Biochemist: What surface does this antibody Fv cover on its target, the gammaproteobacterial iron-sulfur cluster assembly protein CyaY?

Target: MEAQEFHAKADELFLAIEQWLETESDDIDFESQEGLLTIILPNTQRLIFSRQTSLGEIWLASPQGAYHFQYQNGAWRTRQDQLLLETLVAIVEAQANIRLDLTHFGK

Starting design: VH: QVQLQQWGAGLLKPSETLSLTCGVYGESLDDYFWSWVRQPPGKRLEWIGEIIPNELTEYHPSLKSRVTISLDMSKNQFSLNLTSVTAADTAVYFCARIDWDDNRGLDPWGQGTLVTVSS VL: DIQMTQSPSFVSASVGDRVTITCRASQGIGKNLAWYQQKPGKAPKLVIYAASSLQSGVPSRFSGSGSGTEFTLTISSLQPEDFATYYCQHNGLAASFGQGTKLEIK

Computed backbone of the complex, before any changes:
């Protein structure tokens, strides 16, 4: 994937995540910096998405672990085929007991 | 085989800046995250901070105003600066690699550097 | 911030004994928990990662268990070389360490 296409896909993802989480809960905060999206949960835990442009990857760091996602077959996924959005749902529920509805993502 | 080797001045006066460097051998800095940890004499290990992709940093809240961790990609080294030191900063300082792919923790560690701040 | 609390702070035991050390996190951390062994004057050494995975080169008498907020390190048959201080750590973003457990062999 070329760098321009990677950034376009990453921009789309980060914006969609922010919009989705904002509609799903009033208790989740965000900080955006160049190449990063930080999600701040009510328990003050932080989740950090970062762009690894040289690898064409999006990395997620969390208290429960770190994940490396590549865009393949229309979705962001790890080498173990874990989907980014399902991973985020699981982390947010485990850390903050907030249930996120994937059918609302991107709407 | 990855090895971390650290160096820097071990004796400081109050108000000086602690400066340590960790050289990384056998791997590129790009492939992992990097951390500094300290241990005051007879006390527990204390996480200082870490540097994550794109040179973003996380620091222990109590040290955030005085600490800087940085990368030097050309030398394959990372460093710790802690300003305005006091006797409370006397400790053995370690650098370490963070491998998040397996949630492996800190492995390997540098050999440690005793830093003494005179009273 | 996630606080890690170890117990006990000190263990005195004989060769051959079974020793269990516990670690509690103030908030859930899944399985993102590591155990380290530290001998005097040395850097810590990784023993267990991801709560229960044995690091390469570590004897099989060491085992770890737990998830969420409660974790244990077990040494099934204590050996003289196991004399050390043991630390748990919530590892990854904003890591934190327990206060340590000093294991002495009688």
């Amino acid at each position: 994937m070329e760098a321009q296409e990677f950034h376009a896909k990453a921009d789309e993802l980060f914006l969609a995540i922010e919009q989705w989480l904002e509609t799903e809960s009033d208790d989740i905060d965000f900080e955006s910096q160049e190449g990063l999206l930080t999600i701040i949960l009510p328990n003050t835990q932080r989740l950090i998405f970062s762009r690894q442009t040289s690898l064409g990857e999006i990395w997620l760091a969390s208290p429960q672990g770190a994940y490396h996602f590549q865009y393949q077959n229309g979705a962001w996924r790890t080498r173990q085929d874990q989907l980014l959005l399902e991973t985020l749902v699981a982390i947010v529920e485990a850390q903050a007991n907030i249930r996120l509805d994937l059918t609302h993502f991107g709407k | 085989q990855v090895q971390l080797q650290q160096w820097g001045a071990g004796l400081l006066k109050p108000s000086e800046t602690l400066s340590l460097t960790c050289g990384v051998y056998g791997e590129s800095l790009d492939d992992y995250f990097w951390s500094w940890v300290r241990q005051p004499p007879g006390k527990r290990l204390e996480w200082i901070g870490e540097i994550i992709p794109n040179e973003l940093t996380e620091y222990h809240p109590s040290l955030k105003s005085r600490v800087t961790i940085s990368l030097d990609m050309s030398k394959n080294q990372f460093s710790l600066n802690l300003t305005s030191v006091t006797a409370a900063d006397t400790a053995v300082y370690f650098c370490a690699r963070i491998d998040w792919d397996d949630n492996r923790g800190l492995d390997p560690w540098g050999q440690g550097t005793l830093v003494t701040v005179s009273s | 911030d996630i606080q890690m609390t170890q117990s006990p702070s000190f263990v005195s035991a004989s060769v051959g004994d079974r020793v269990t050390i516990t670690c509690r996190a103030s908030q859930g951390i899944g399985k993102n928990l590591a155990w380290y062994q530290q001998k005097p004057g040395k850097a810590p050494k990784l023993v267990i990662y991801a709560a229960s995975s044995l690091q390469s080169g570590v004897p099989s008498r060491f085992s770890g268990s737990g998830s969420g907020t409660e974790f244990t390190l077990t040494i099934s048959s204590l050996q003289p070389e196991d004399f050390a201080t043991y630390y748990c750590q919530h590892n990854g973003l904003a890591a934190s360490f327990g206060q340590g457990t000093k294991l002495e062999i009688k």

Structural biologist: Mainly a face of beta strands, including L36, R46, I48 and W59, and the loop from S62 to G65. Numbering is sequential along each chain, and residues without VH or VL are the target's. All structures and outcomes here are model predictions, untested by experiment.

Biochemist: What happens with VL Q27N and VL H90D?

Structural biologist: Predicted affinity is lower. VL Q27 in CDR-L1 hydrogen-bonds to N43, and VL H90 in CDR-L3 grazes P63. The variant has no reliable pose, so neither swap can be singled out.

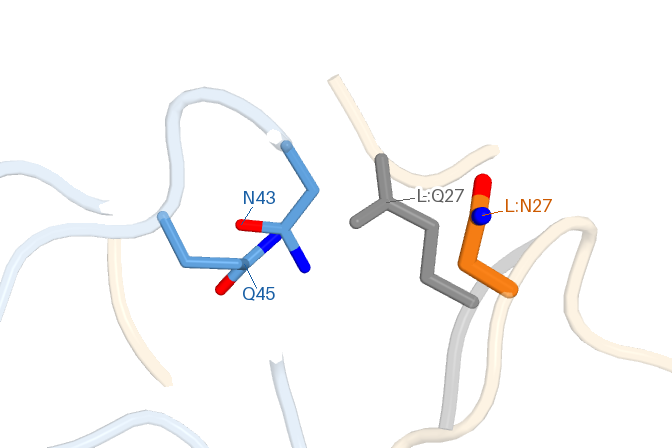
VL Q27N overlaid on the starting pose near N43 and Q45, with the old side chain gray, the new orange and the target blue. Each close-up shows one of several predicted models, with close polar atoms joined by dashes; the text goes by what most predictions agree on, which may be fewer bonds.

Biochemist: And VH N54Y with VL G30E and VL L93V?

Structural biologist: They lower predicted affinity. Originally, VH N54 in CDR-H2 bonds to the R51 backbone, VL G30 in CDR-L1 brushes Q64, and VL L93 in CDR-L3 rests on R46 and I48. Their replacements' contacts are uncertain.

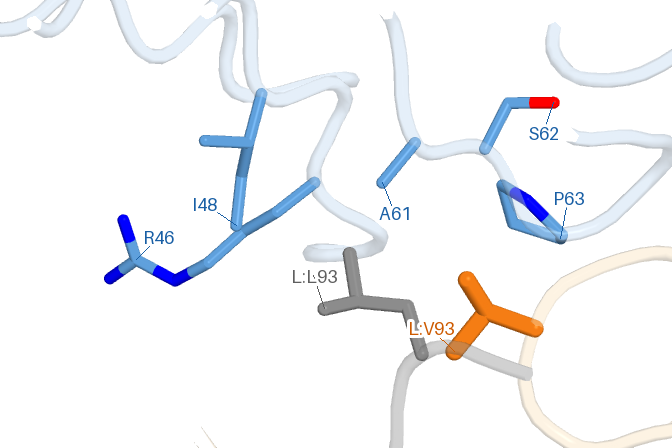
VL L93V near R46, I48 and A61.

Biochemist: What about VH F33L, VH W100P and VL G28L?

Structural biologist: Predicted affinity is lower, and the placement unclear. Losing aromatic rings may hurt: VH F33 in CDR-H1 lies against W59, and VH W100 in CDR-H3 covers A61 and A66. But VL G28, whose backbone bonds to Q95, changes too.

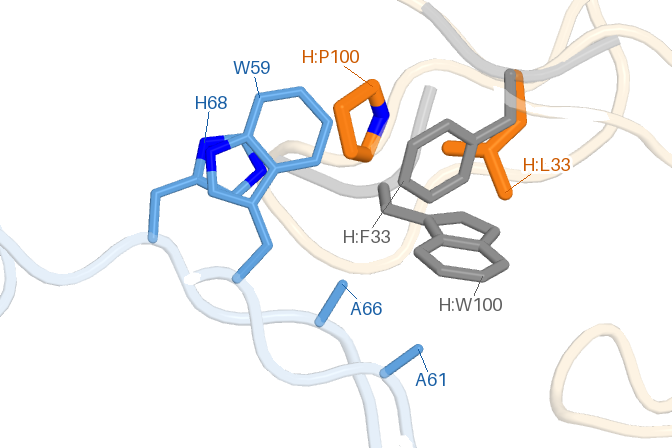
VH W100P and VH F33L overlaid on the starting pose near W59, A61 and A66.

Biochemist: How do VH P53I, VH D101G and VL N32Q fare?

Structural biologist: Predicted affinity drops. The swaps alter VH P53's packing on Q52 and W59, remove VH D101's side chain from H68, and lengthen VL N32, which bonds to the P63 backbone. No dependable pose shows which matters.

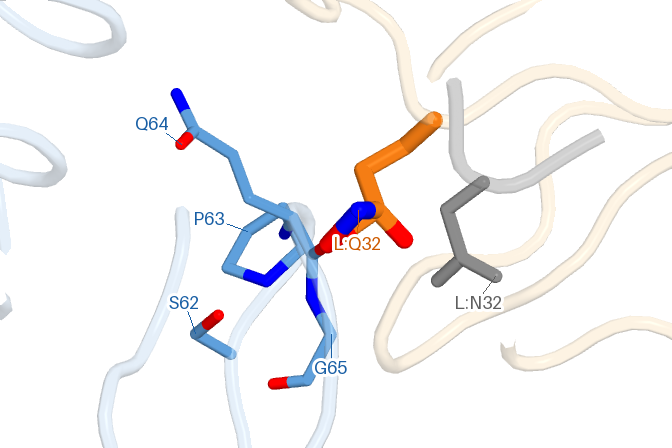
VL N32Q near P63 and Q64.

Biochemist: Suppose we take VH D101Y and VL A94Q?

Structural biologist: Predicted affinity is higher, so this becomes the working design. In CDR-H3, aspartate's hydrogen bond to H68 gives way to a tyrosine that packs against H68 and R79 and bonds to R79. The broader surface plausibly helps, though VL Q94, without a lasting contact, could act indirectly.

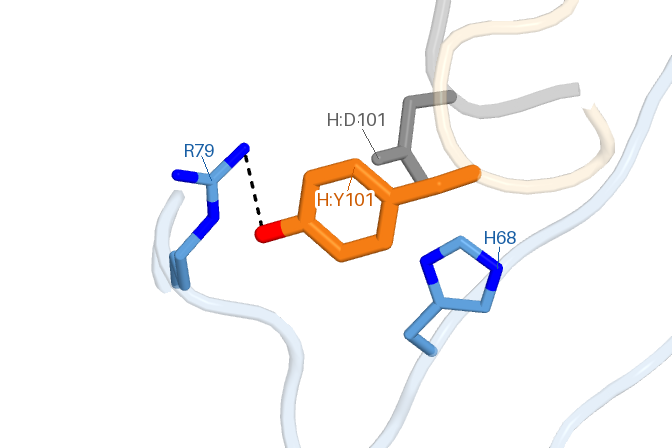
VH D101Y near H68 and R79.

Biochemist: What does VL G30S do alone?

Structural biologist: It lowers predicted affinity and leaves the pose uncertain. Glycine's faint contact with Q64 doesn't explain that; perhaps this version of CDR-L1 relies on its flexibility.

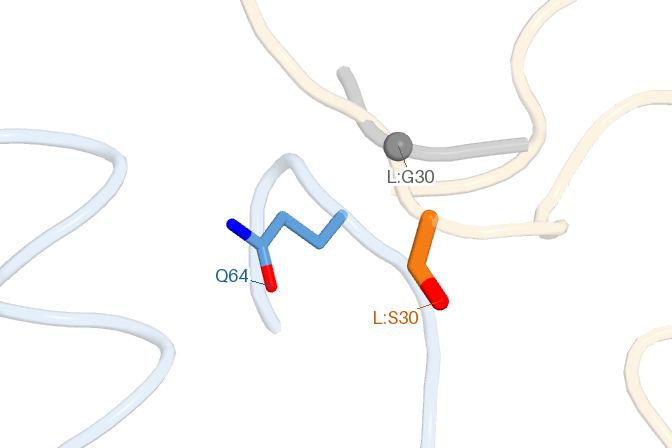
VL G30S near Q64.

Biochemist: And VH L56H with VL L93V?

Structural biologist: Predicted affinity rises, and both swaps stay. In CDR-H2, histidine keeps leucine's contact with L36 but loses I48. VL V93 touches R46 as well as I48 and A61, which its predecessor covers in the working design. Compact valine may fit better, but the credit can't be divided.

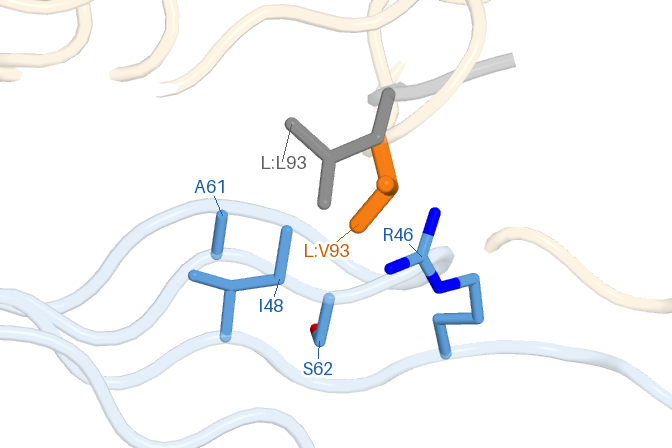
VL L93V near R46, I48 and A61.

Biochemist: What comes of VH H56N and VL G30D?

Structural biologist: A much lower predicted affinity, without a trustworthy pose. Asparagine offers L36 less surface than histidine, and aspartate constrains the loop beside Q64; either could contribute.

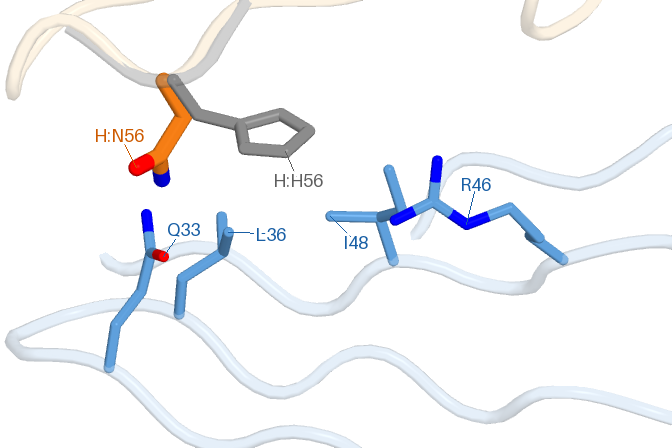
VH H56N overlaid on the working design's pose near Q33 and L36.

Biochemist: How about VL G30E by itself?

Structural biologist: Predicted affinity is far lower, and the binder has no settled position. As with serine, losing the glycine that skims Q64 may disturb the loop in this setting.

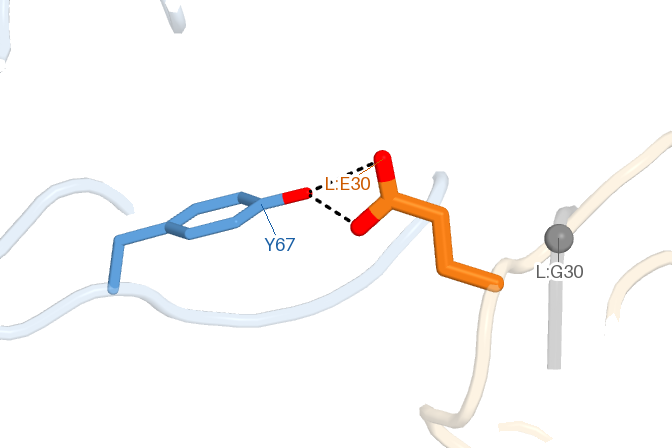
VL G30E with the target's Y67.

Biochemist: What of VH D30N, VH N103D and VL V93E?

Structural biologist: Predicted affinity falls sharply. VH D30 in CDR-H1 only grazes Q52, but VH N103 in CDR-H3 bonds to the A66 backbone, and aspartate lacks its donor group. Glutamate also brings charge toward nonpolar I48 and A61. With no firm pose, these remain suspicions.

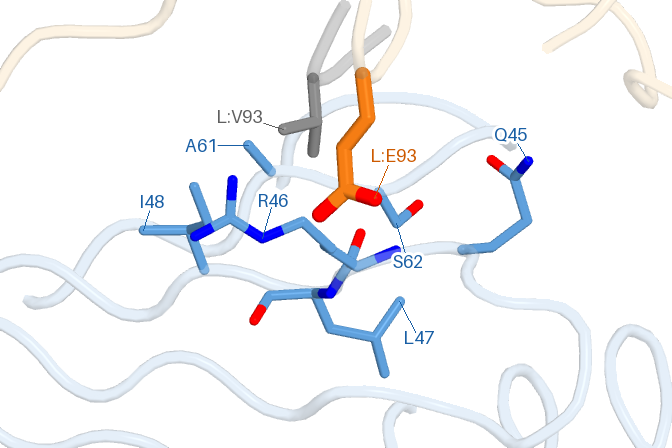
VL V93E overlaid on the working design's pose near R46, I48 and A61.

Biochemist: And VH D31A, VL Q27N and VL Q55E?

Structural biologist: Predicted affinity is higher, and all are carried forward. The contacts don't say why. VH A31 loses a marginal touch on W59, VL N27 trades packing on Q45 for glancing contacts with N43 and Q45, and VL position 55 in CDR-L2 has no steady contact either way.

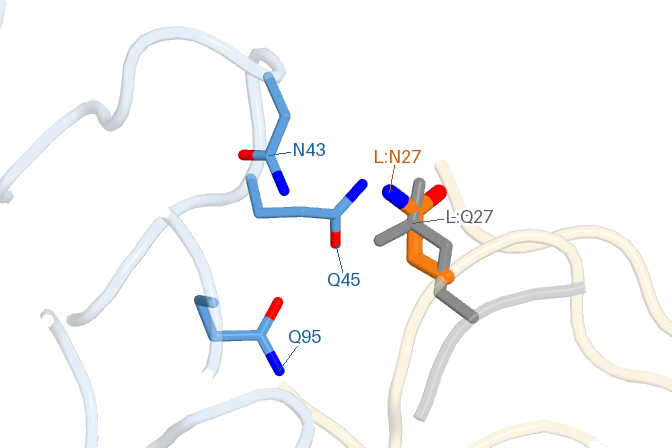
VL Q27N near N43, Q45 and Q95.

Biochemist: What happens with VH N103Y, VL I29A and VL G30D?

Structural biologist: Predicted affinity is much lower, with no credible pose. The original residues lightly touch the stretch from P63 to A66. Tyrosine might crowd it, or the CDR-L1 swaps might reshape their own loop.

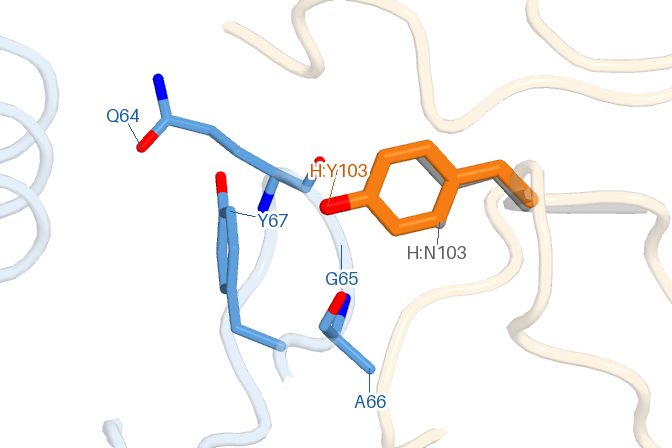
VH N103Y overlaid on the working design's pose near G65 and A66.

Biochemist: And VH N54Y alone?

Structural biologist: It raises predicted affinity and joins the working design. Asparagine by now only brushes S50 and R51, whereas tyrosine packs on G35 and L36 and bonds to the R51 backbone. Its ring probably fills space asparagine cannot. Meanwhile VH I52 gains contact with I48, and VH Y101 shifts from H68 to W59.

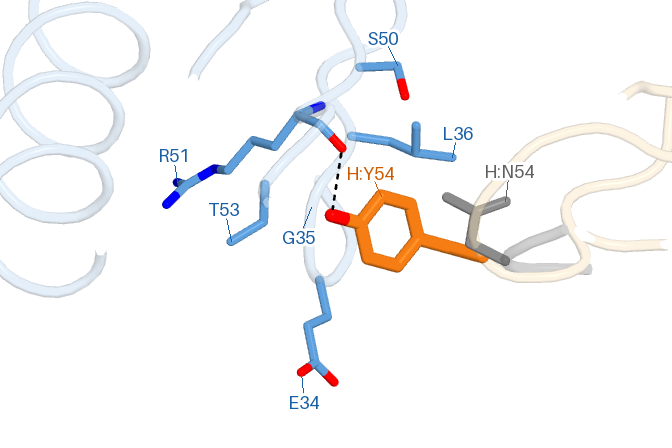
VH N54Y near G35, L36 and R51, with the old binder overlaid on the new pose.

Biochemist: How do VH Y101W, VH N103F and VL V93S compare?

Structural biologist: Predicted affinity is far lower, and the placement doubtful. Tryptophan adds bulk by W59, phenylalanine cannot make asparagine's bond to A66, and serine offers I48 and A61 less nonpolar surface. Any could be responsible.

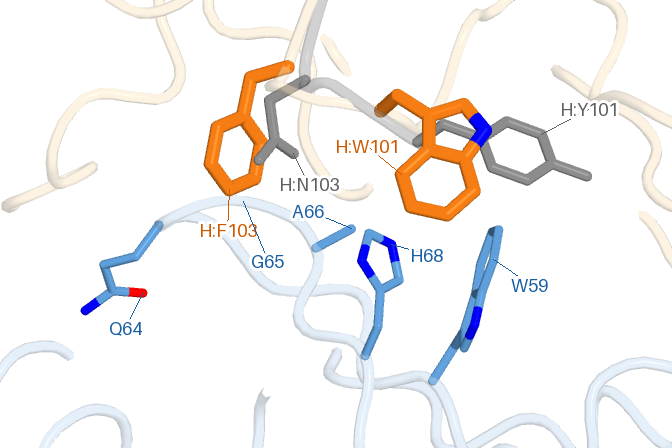
VH Y101W and VH N103F overlaid on the working design's pose near W59, G65 and A66.

Biochemist: What about VH Y54Q, VL G28D and VL V93T?

Structural biologist: Predicted affinity drops steeply. VH Q54 bonds to the R51 backbone and Q52 but gives up G35 and L36. VL T93 loses R46 and VH I52 loses I48, though VH Y101 regains H68 and VL D28 keeps the backbone bond to Q95. Hydrogen bonds seem a poor substitute for the lost packing.

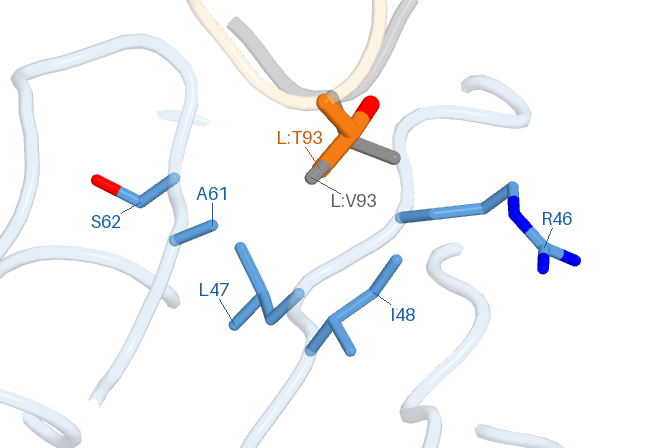
VL V93T near R46, I48 and A61.

Biochemist: And VL G28S, VL I29L and VL G30E?

Structural biologist: Predicted affinity is higher, and these are kept. VL S28 preserves the backbone bond to Q95, and VL E30 packs against Q64, which glycine only skims. VL L29 sits more lightly on P63 than isoleucine, and VL H90 loses its packing there. Since VL G30E alone lowers predicted affinity, its new neighbors or the intervening swaps may accommodate it.

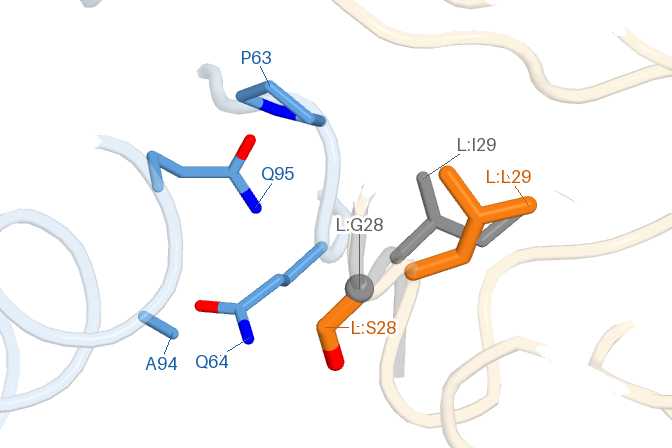
VL G28S and VL I29L near P63, Q64 and Q95.

Biochemist: Which design is best overall?

Structural biologist: That last variant, with far higher predicted affinity than the start and a confidently modelled interface.

Final design: VH: QVQLQQWGAGLLKPSETLSLTCGVYGESLDAYFWSWVRQPPGKRLEWIGEIIPYEHTEYHPSLKSRVTISLDMSKNQFSLNLTSVTAADTAVYFCARIDWYDNRGLDPWGQGTLVTVSS VL: DIQMTQSPSFVSASVGDRVTITCRASNSLEKNLAWYQQKPGKAPKLVIYAASSLESGVPSRFSGSGSGTEFTLTISSLQPEDFATYYCQHNGVQASFGQGTKLEIK

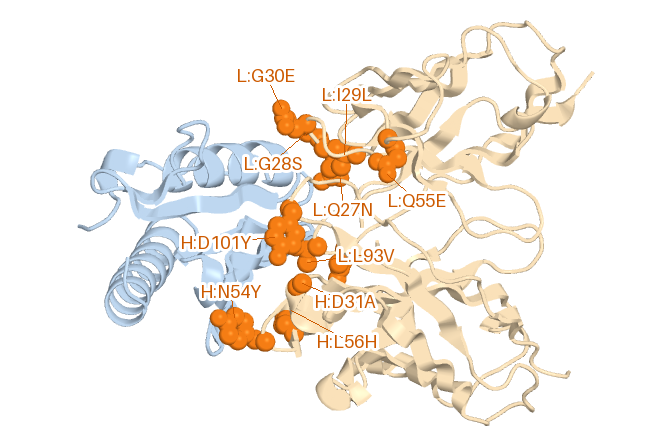
The final complex, with the target pale blue, the binder pale orange and side chains differing from the start as orange spheres.

Biochemist: So what does this target want?

Structural biologist: The predictions favor aromatic and nonpolar cover for the strands: VH F33, VH W100 and VH Y101 around W59, VH I52 and compact VL V93 on I48, and VH H56 on L36. Tyrosine at VH 54, over G35 and L36, is the only gain shown by a lone swap.

Polar partners complete the interface. VH E58 forms a salt bridge with R46, VH N103 and VL N32 bond to the A66 and P63 backbones, and VL N27 and VL S28 engage Q95.

The predictions discourage polar residues at VL 93, replacing VH N103 and removing the aromatic rings, although that evidence comes from combined swaps. They also disfavor changing VL G30 in isolation; glutamate is favored there only alongside changes to its neighbors.